The target is a bacterial SirA-like protein domain-containing protein.

Target sequence: MTQLTADVTLDCTGLACPLPILKLSKAIAGMQPGQIIELIGTDSGSKDDVPAFCQRTNNTLLASREEGGRFIFYVKKGL

Starting antibody Fv, numbered sequentially along each chain: VH: QVQLVQSGAEVKKPGASVKVSCKASGYTFIFLLSHWVRQAPGQGLEWMGYIFPKIWKTKYNEKFKGKATMTSDTSASTAYMELSSLRSDDTAVYYCARNGEDSFGLDYWGQGTTVTVSS VL: DIVMTQSPSTLSASVGDRVTITCKASQSIYSKLAWYQQKPGKAPKLLISDASTLQSGVPSRFSGSGSGTEFTLTISSLQPDDFATYFCQQHYTNSLTFGQGTKLEIK

In silico complex, binder last:
Amino acid sequence: MTQLTADVTLDCTGLACPLPILKLSKAIAGMQPGQIIELIGTDSGSKDDVPAFCQRTNNTLLASREEGGRFIFYVKKGL
Amino acid sequence: QVQLVQSGAEVKKPGASVKVSCKASGYTFIFLLSHWVRQAPGQGLEWMGYIFPKIWKTKYNEKFKGKATMTSDTSASTAYMELSSLRSDDTAVYYCARNGEDSFGLDYWGQGTTVTVSS
Amino acid sequence: DIVMTQSPSTLSASVGDRVTITCKASQSIYSKLAWYQQKPGKAPKLLISDASTLQSGVPSRFSGSGSGTEFTLTISSLQPDDFATYFCQQHYTNSLTFGQGTKLEIK
Repeated sequence: MTQLTADVTLDCTGLACPLPILKLSKAIAGMQPGQIIELIGTDSGSKDDVPAFCQRTNNTLLASREEGGRFIFYVKKGL
Repeated sequence: QVQLVQSGAEVKKPGASVKVSCKASGYTFIFLLSHWVRQAPGQGLEWMGYIFPKIWKTKYNEKFKGKATMTSDTSASTAYMELSSLRSDDTAVYYCARNGEDSFGLDYWGQGTTVTVSS
Repeated sequence: DIVMTQSPSTLSASVGDRVTITCKASQSIYSKLAWYQQKPGKAPKLLISDASTLQSGVPSRFSGSGSGTEFTLTISSLQPDDFATYFCQQHYTNSLTFGQGTKLEIK
């Protein structure tokens, strides 16, 4: 199950929340609708912040996972 | 160019409340945090909290919970801070500031709003 | 909260002097430290972020160093415009804390 390929990878390791969402907001603004961004972070607050961002901004959280103290999110830019 | 313009000085009686505004320009207001910082006369800087309008999230310094209420009006690119039940030791200059994208370093500051609480 | 302690509280110096201000954190903040300059009646101005990164428009006589718990701000040749109060601030956590300030006075 490796069908998710991100168009943009945004490395936010070491950044305290909500700084990853500030960076996500800027990165998505420069993307085309339907493109996917991979957000990588280390602050567990992202588990609340990323879904809230998607809900507020009409973007789609496609998947998330935890791996070795990292939180990885795949977000698709909406219309 | 980035600019933060705050509302004018206020003189209040103990027990009153005050609402300070901070109008942002030169950047997209909802993409960054708006911070509030207090400086009592002759004292250092004290972080009060921030608001993140994009996801309707606030964080307060515990010292100011119940004293300060931070809100925003995104259509006006304006952050607000209301101080309730004012006491003489609330007399201070109150700054708004924003952080950059990659840190909680406060790269732009408003001019400050002096709030004086006296009987 | 991460406590930031500056020394000295007041520093007297002459134009042309090299001055150093120290900031200590109560726990490691890695390199997540900012320095601010504040003149009477004015808002603070960000000079340095990430311990050593000079902000745009800040004179090169300002420099920062350190990591972990101990940091320094250095002014290599003091100018009349540099007499002010200096604050350090950790930006490692989202609960920002400042040092108590160092007032740099003309001797």

All structures and binding outcomes described here were predicted by computation, and none was measured in an assay.

The first step, heavy-chain N99R, was predicted to diminish binding sharply. Asn99, in CDR-H3, had only grazed the target's Leu19 and Leu22, and with arginine there the antibody could not be placed reliably on the target. A long, charged side chain was probably hard to accommodate beside these leucines. The starting design remained the current lead.

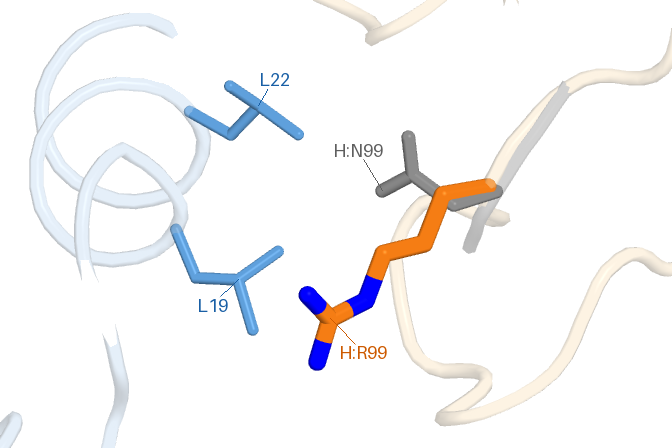
Heavy-chain N99R laid onto the earlier design's pose, with the old side chain in gray, the new one in orange, and target Leu19 and Leu22 in blue. Only one of the repeated predictions is pictured each time, with dashes for its possible hydrogen bonds; a bond that most other predictions lack is treated as absent in the text.

With heavy-chain D102L, predicted affinity decreased. Asp102 of CDR-H3 had formed a salt bridge with the target's Lys23. Leucine is similar in size but has no charge to offer a lysine, which may explain the decline, although the variant's structure was too uncertain to confirm this.

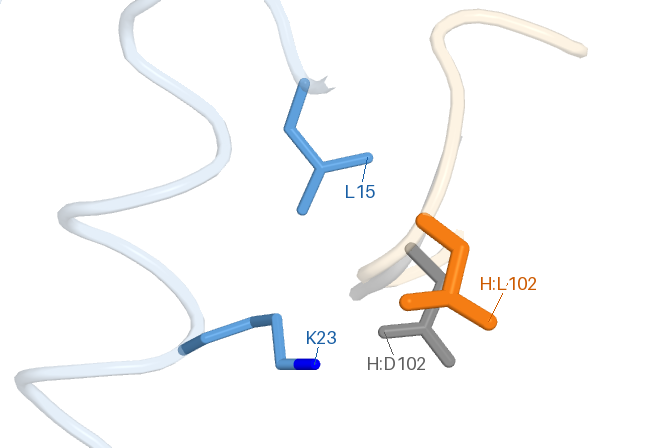
Heavy-chain D102L with target Leu15 and Lys23.

The light-chain T93F variant was predicted to bind more weakly. Thr93, in CDR-L3, had made only glancing contact with Ala16 in a target loop. No dependable binding mode emerged for the variant; a bulky ring may have been a poor fit where the small, polar threonine sat.

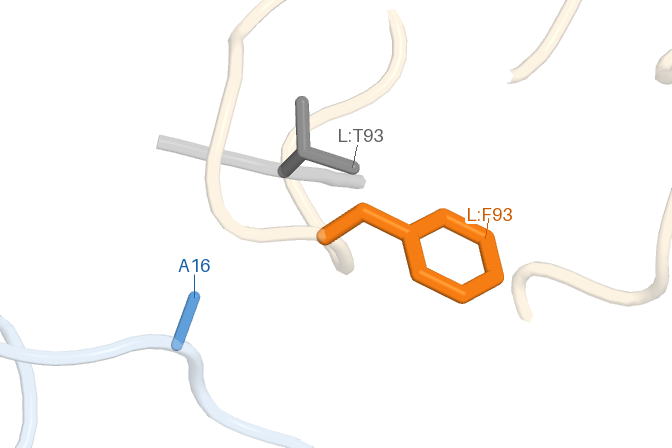
Light-chain T93F with target Ala16.

Heavy-chain F104D was predicted to be neutral and was not kept. Phe104 of CDR-H3 had rested against the target's Ala16, Pro18 and Leu19, whereas aspartate retained only Ala16. Elsewhere in the heavy chain, Tyr50 lost its packing against target Pro18, Phe52 its packing against Leu22, and Glu101 its salt bridge to Lys26. In exchange, heavy-chain Phe31 reached target Leu22, and heavy-chain Leu33 and Phe52 met target Cys17. These gains may have offset the loss of the ring.

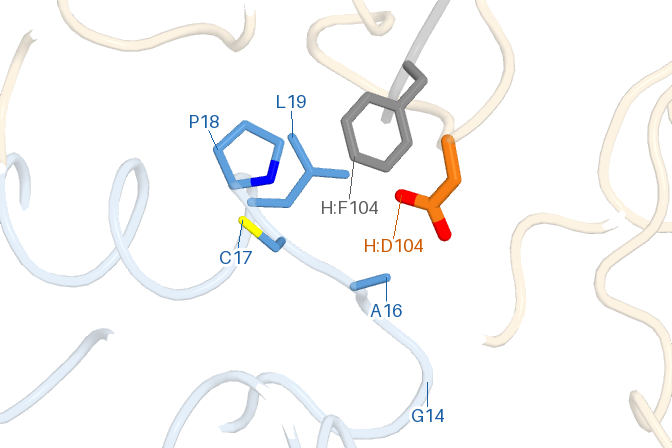
Heavy-chain F104D with target Gly14, Ala16, Cys17, Pro18 and Leu19.

The next step combined heavy-chain I55W and K57Y, and was predicted to be deleterious. In CDR-H2, Ile55 had nestled against the target's Asp49, Ala52 and Phe53, while Lys57 had paired with the charge of Asp49. The new contacts could not be established. Extra bulk at position 55, the missing positive charge at 57, or both could have been responsible.

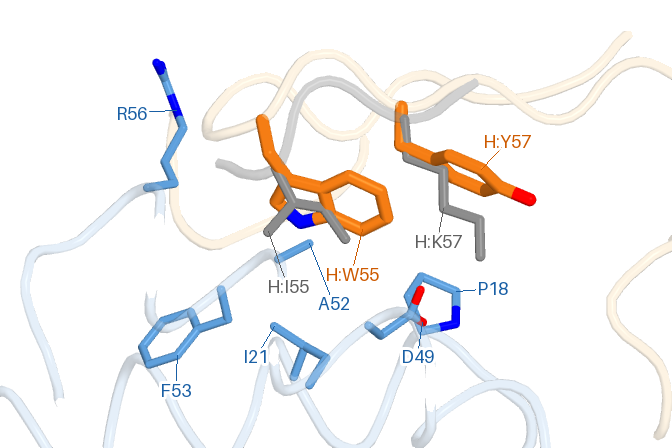
Heavy-chain I55W and K57Y laid onto the earlier pose, with target residues including Asp49, Ala52, Phe53 and Arg56.

Heavy-chain F104Y together with light-chain N94Y lowered predicted affinity. Heavy-chain Phe104 had covered the target's Ala16, Pro18 and Leu19, and light-chain Asn94 had hydrogen-bonded to the backbone of target Cys17. The pair added a hydroxyl and a large ring around the same target loop and may have crowded it, but there was no trustworthy model of the complex to check.

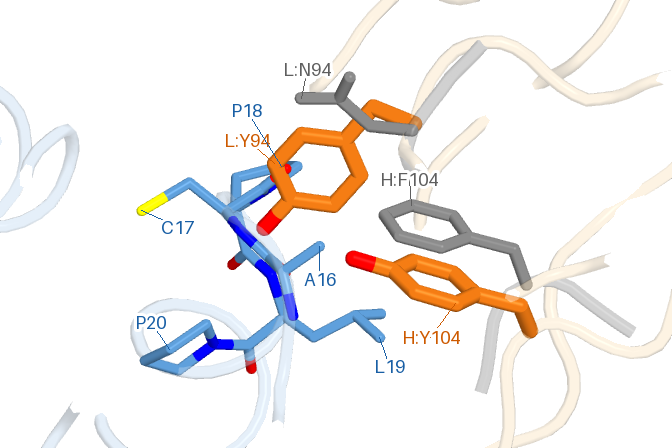
Heavy-chain F104Y and light-chain N94Y superimposed on the earlier pose, with target Ala16 through Pro20.

Heavy-chain G100P was predicted to boost binding and became the current lead. Like the glycine before it, this CDR-H3 proline only brushed the target's Leu19 and Leu22, so the contact changes lay elsewhere. Heavy-chain Glu101 settled against target Leu22 and Lys23, and heavy-chain Phe31 reached target Ala29, although heavy-chain Asp102 gave up its salt bridge to Lys23. Glycine leaves a backbone flexible and proline restricts it, so the substitution plausibly held the loop in a shape suited to the target helix.

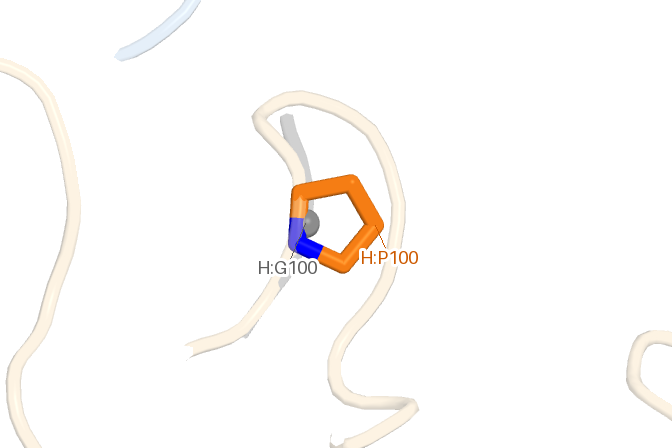
Heavy-chain G100P, with no target residue near enough to be drawn.

When heavy-chain F52Y and F104W were made on this new lead, the modelled interface deteriorated severely. Phe52 of CDR-H2 and Phe104 of CDR-H3 had both lain on the nonpolar target surface around Pro18. Both replacements were aromatic, yet the variant found no convincing position on the target. Burying a hydroxyl or fitting a larger ring could each be costly, and this step did not separate the two.

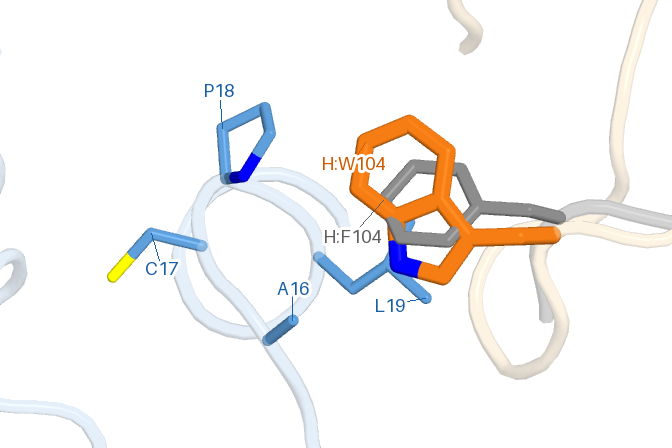
Heavy-chain F104W with target Ala16, Cys17, Pro18 and Leu19.

Heavy-chain Y50I and W56E, both in CDR-H2, were together predicted to diminish binding. Tyr50 had leaned on the target's Pro18, which isoleucine hardly reached. Glu56 kept the tryptophan's packing against target Arg56 and added a salt bridge to it, and heavy-chain Lys57 gained packing against target Asp49. However, heavy-chain Phe31 lost target Ala29, and a backbone hydrogen bond between heavy-chain Ile55 and target Arg56 disappeared. The new charge pair apparently could not make up for the losses.

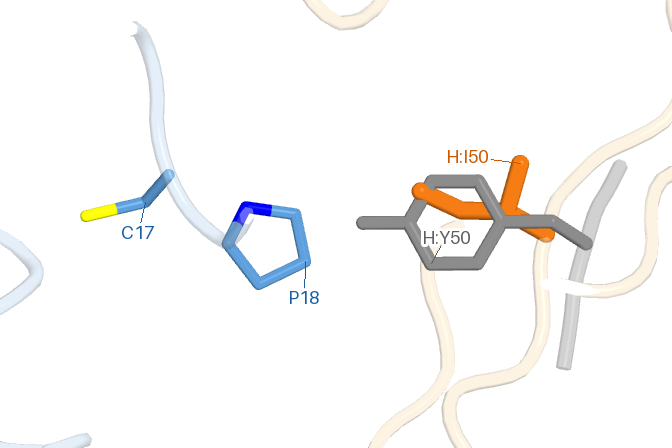
Heavy-chain Y50I with target Cys17 and Pro18.

Predicted affinity decreased steeply with heavy-chain N99Y and E101W. Asn99 had sat at the fringe of the target's Leu19 and Leu22, while Glu101 had lain along target Leu22, Lys23 and Lys26 and formed a salt bridge with Lys26. The variant's placement was unresolved. Removing an acid from beside two lysines and forcing large rings into CDR-H3 were both plausible causes.

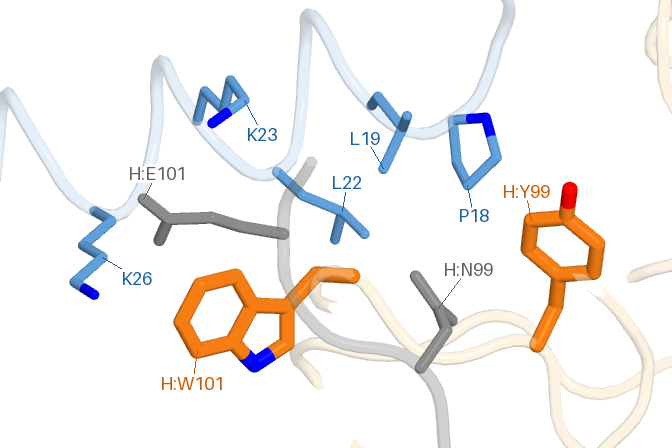
Heavy-chain N99Y and E101W with target Pro18, Leu19, Leu22, Lys23 and Lys26.

A variant carrying heavy-chain I55T and F104R was predicted to bind far more weakly. In the current lead, Ile55 contacted the target's Phe53 and Arg56, with a backbone hydrogen bond to the latter, and Phe104 lay over target Ala16, Pro18 and Leu19. No reliable complex was obtained. Threonine offers less nonpolar surface than isoleucine, and arginine brings a long, charged chain to a hydrophobic patch, so either may have contributed.

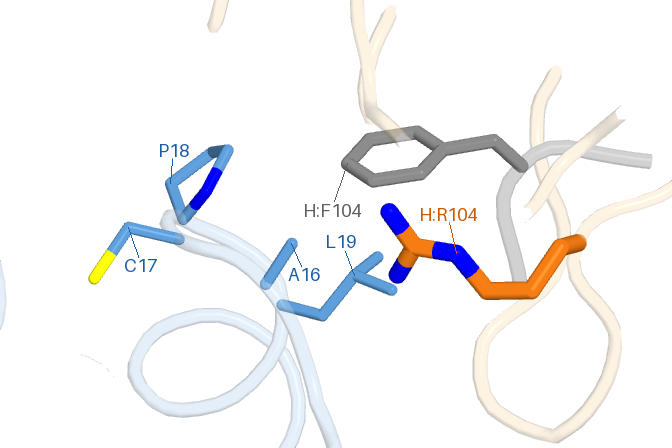
Heavy-chain F104R laid onto the earlier pose, with target Ala16, Cys17, Pro18 and Leu19.

Heavy-chain K57N with F104V was predicted to be strongly deleterious. Asparagine could not reproduce the salt bridge from Lys57 to the target's Asp49, and valine has less reach than the ring that had spanned target Ala16, Pro18 and Leu19. The variant's own contacts were uncertain. Since aspartate had been tolerated at position 104 in the starting design, loss of the ring alone seemed an incomplete explanation.

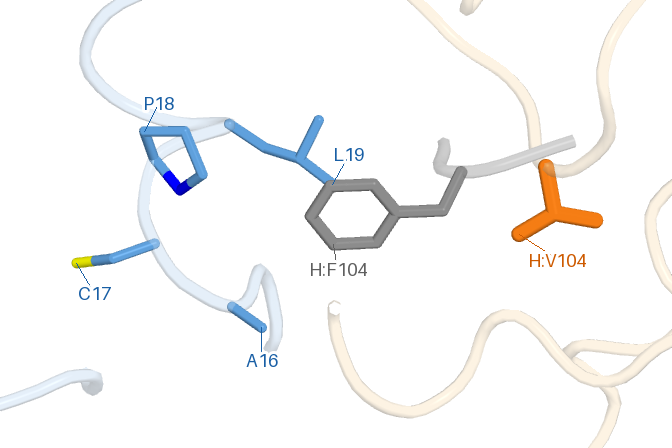
Heavy-chain F104V superimposed on the earlier pose, with target Ala16, Cys17, Pro18 and Leu19.

Pairing heavy-chain L32F with F104R greatly decreased predicted affinity. Leu32, in CDR-H1, had only skimmed the target's Leu22, while Phe104 had occupied the patch around target Pro18. The variant had no well-defined binding mode. A second large decline involving heavy-chain Arg104 cast suspicion on that residue, but it was never tested alone.

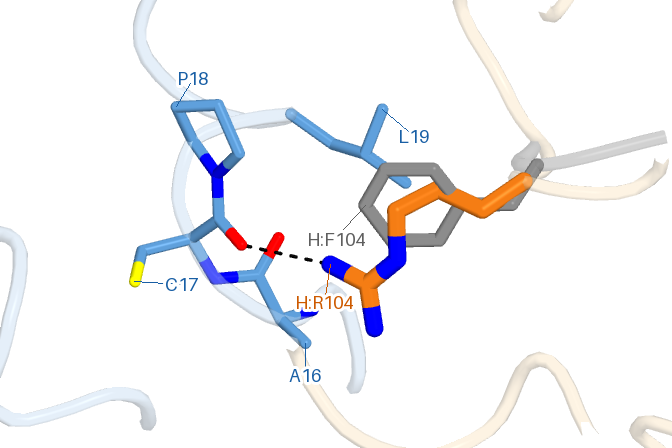
Heavy-chain F104R with target Ala16, Cys17, Pro18 and Leu19.

Light-chain N94S left predicted affinity essentially unchanged, and the current lead was retained. The hydrogen bond from Asn94 to the backbone of the target's Cys17 gave way to faint contact between the shorter serine and Cys17 and Pro18. Heavy-chain Phe52 also lost its packing against target Pro18. Neither interaction appeared to be essential.

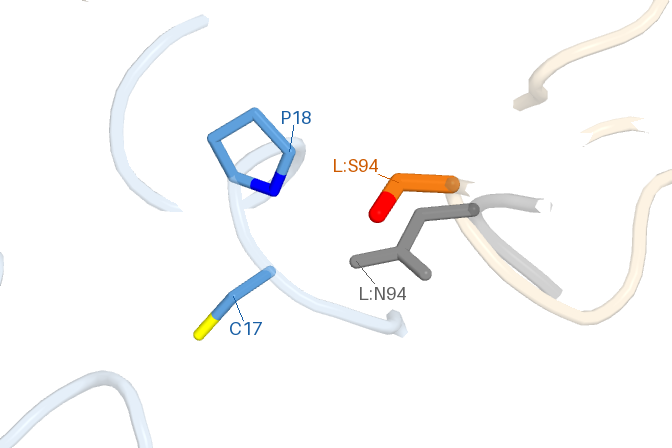
Light-chain N94S with target Cys17 and Pro18.

With heavy-chain W56S, the antibody was predicted to bind more tightly, and the substitution joined G100P in the current lead. Trp56 had rested against the target's Arg56, whereas serine made no lasting contact with the target. Heavy-chain Phe31 gained packing against target Lys26, while heavy-chain Phe52 and Glu101 lost theirs against Pro18 and Leu22, respectively. These contacts did not readily explain the gain; perhaps a small, polar residue let CDR-H2 sit more comfortably.

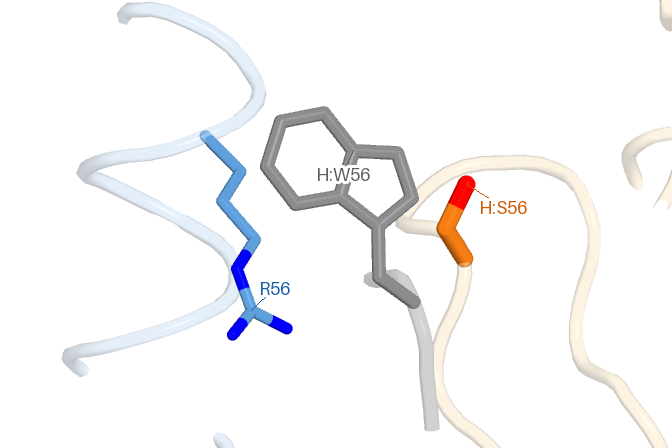
Heavy-chain W56S with target Arg56.

Light-chain H91A and N94S were then made together, and the modelled interface improved, so both entered the current lead. Neither histidine nor alanine at position 91 of CDR-L3 engaged the target consistently. Ser94 again traded the hydrogen bond to target Cys17 for marginal contact with Cys17 and Pro18, and heavy-chain Ile55 lost its backbone hydrogen bond with target Arg56. Because N94S alone had been neutral on the previous lead, the benefit probably came from H91A or from the combination, by an indirect route that the contacts did not reveal.

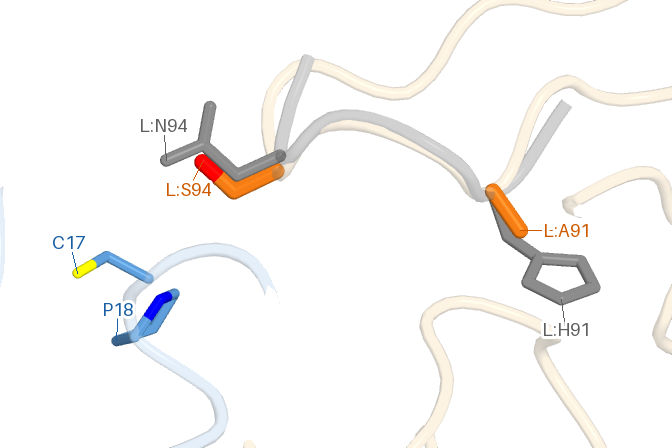
Light-chain H91A and N94S with target Cys17 and Pro18.

Heavy-chain F52N was predicted to diminish binding drastically. Phe52 had pressed against Ile21 and Leu22 on a target helix, and without it the antibody could not be positioned with any certainty. A small, polar amide is a poor partner for these aliphatic side chains, so the loss of hydrophobic packing was the likely cause.

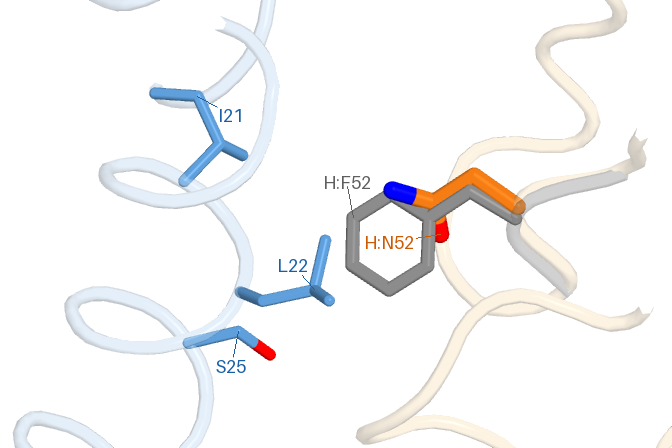
Heavy-chain F52N laid onto the earlier pose, with target Ile21, Leu22 and Ser25.

Light-chain Y30S was predicted to be neutral and was not carried forward. Neither tyrosine nor serine at this CDR-L1 position made persistent contact with the target, consistent with a side chain that contributed little to the interface.

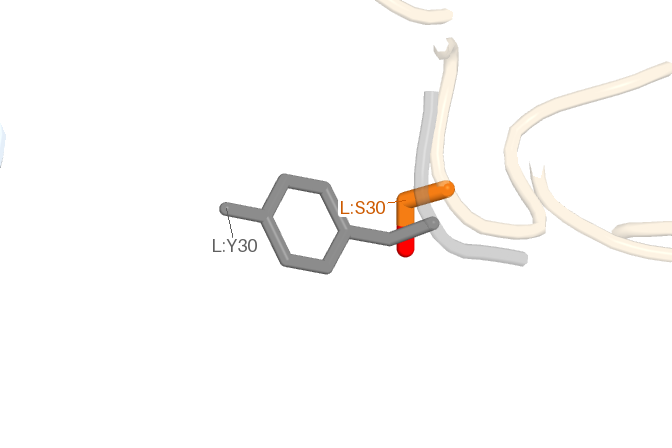
Light-chain Y30S, with no target residue near enough to be drawn.

The best design of the series carried heavy-chain W56S and G100P with light-chain H91A and N94S. It was predicted to bind far more tightly than the starting design, and its interface was modelled with confidence.

Its sequence: VH: QVQLVQSGAEVKKPGASVKVSCKASGYTFIFLLSHWVRQAPGQGLEWMGYIFPKISKTKYNEKFKGKATMTSDTSASTAYMELSSLRSDDTAVYYCARNPEDSFGLDYWGQGTTVTVSS VL: DIVMTQSPSTLSASVGDRVTITCKASQSIYSKLAWYQQKPGKAPKLLISDASTLQSGVPSRFSGSGSGTEFTLTISSLQPDDFATYFCQQAYTSSLTFGQGTKLEIK

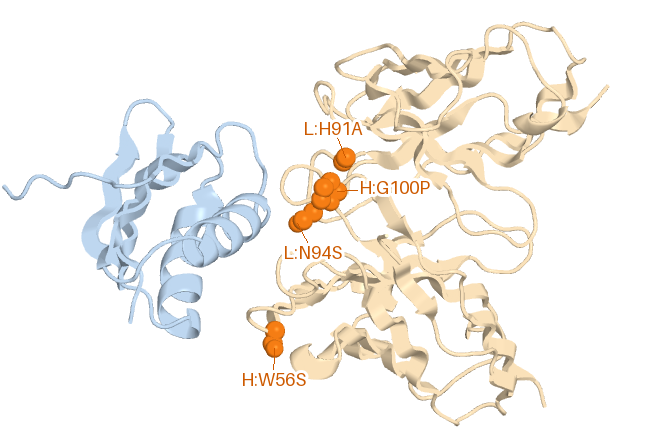
The whole final complex, with the target in pale blue, the antibody in pale orange, and the side chains that differ from the start as orange spheres.

Taken together, the predictions favored a binder that covered the target's Pro18, Leu19, Ile21 and Leu22 with hydrophobic heavy-chain side chains. In the best design, Leu33 met Pro18 and Leu22, Tyr50 met Pro18, Phe52 met Ile21 and Leu22, and Phe104 met Pro18 and Leu19. The case for a large nonpolar residue was clearest at position 52, and less clear at 104, where aspartate was tolerated. Heavy-chain Phe31 extended the packing to target Ser25, Lys26 and Ala29, and heavy-chain Ile55 to target Arg56. Complementary charges bordered this core, with heavy-chain Glu101 bridging target Lys23 and Lys26, and heavy-chain Lys57 pairing with target Asp49.

At positions with little direct contact, the predictions favored proline at heavy-chain 100, serine at heavy-chain 56, and alanine with serine at light-chain 91 and 94. They disfavored arginine at heavy-chain 99, asparagine at heavy-chain 52, leucine at heavy-chain 102 and phenylalanine at light-chain 93. Paired substitutions that introduced larger aromatic side chains, placed arginine at heavy-chain 104, or removed the charge of heavy-chain Lys57 or Glu101 also lowered predicted affinity, as did heavy-chain Y50I with W56E, although the share of each substitution remained unresolved.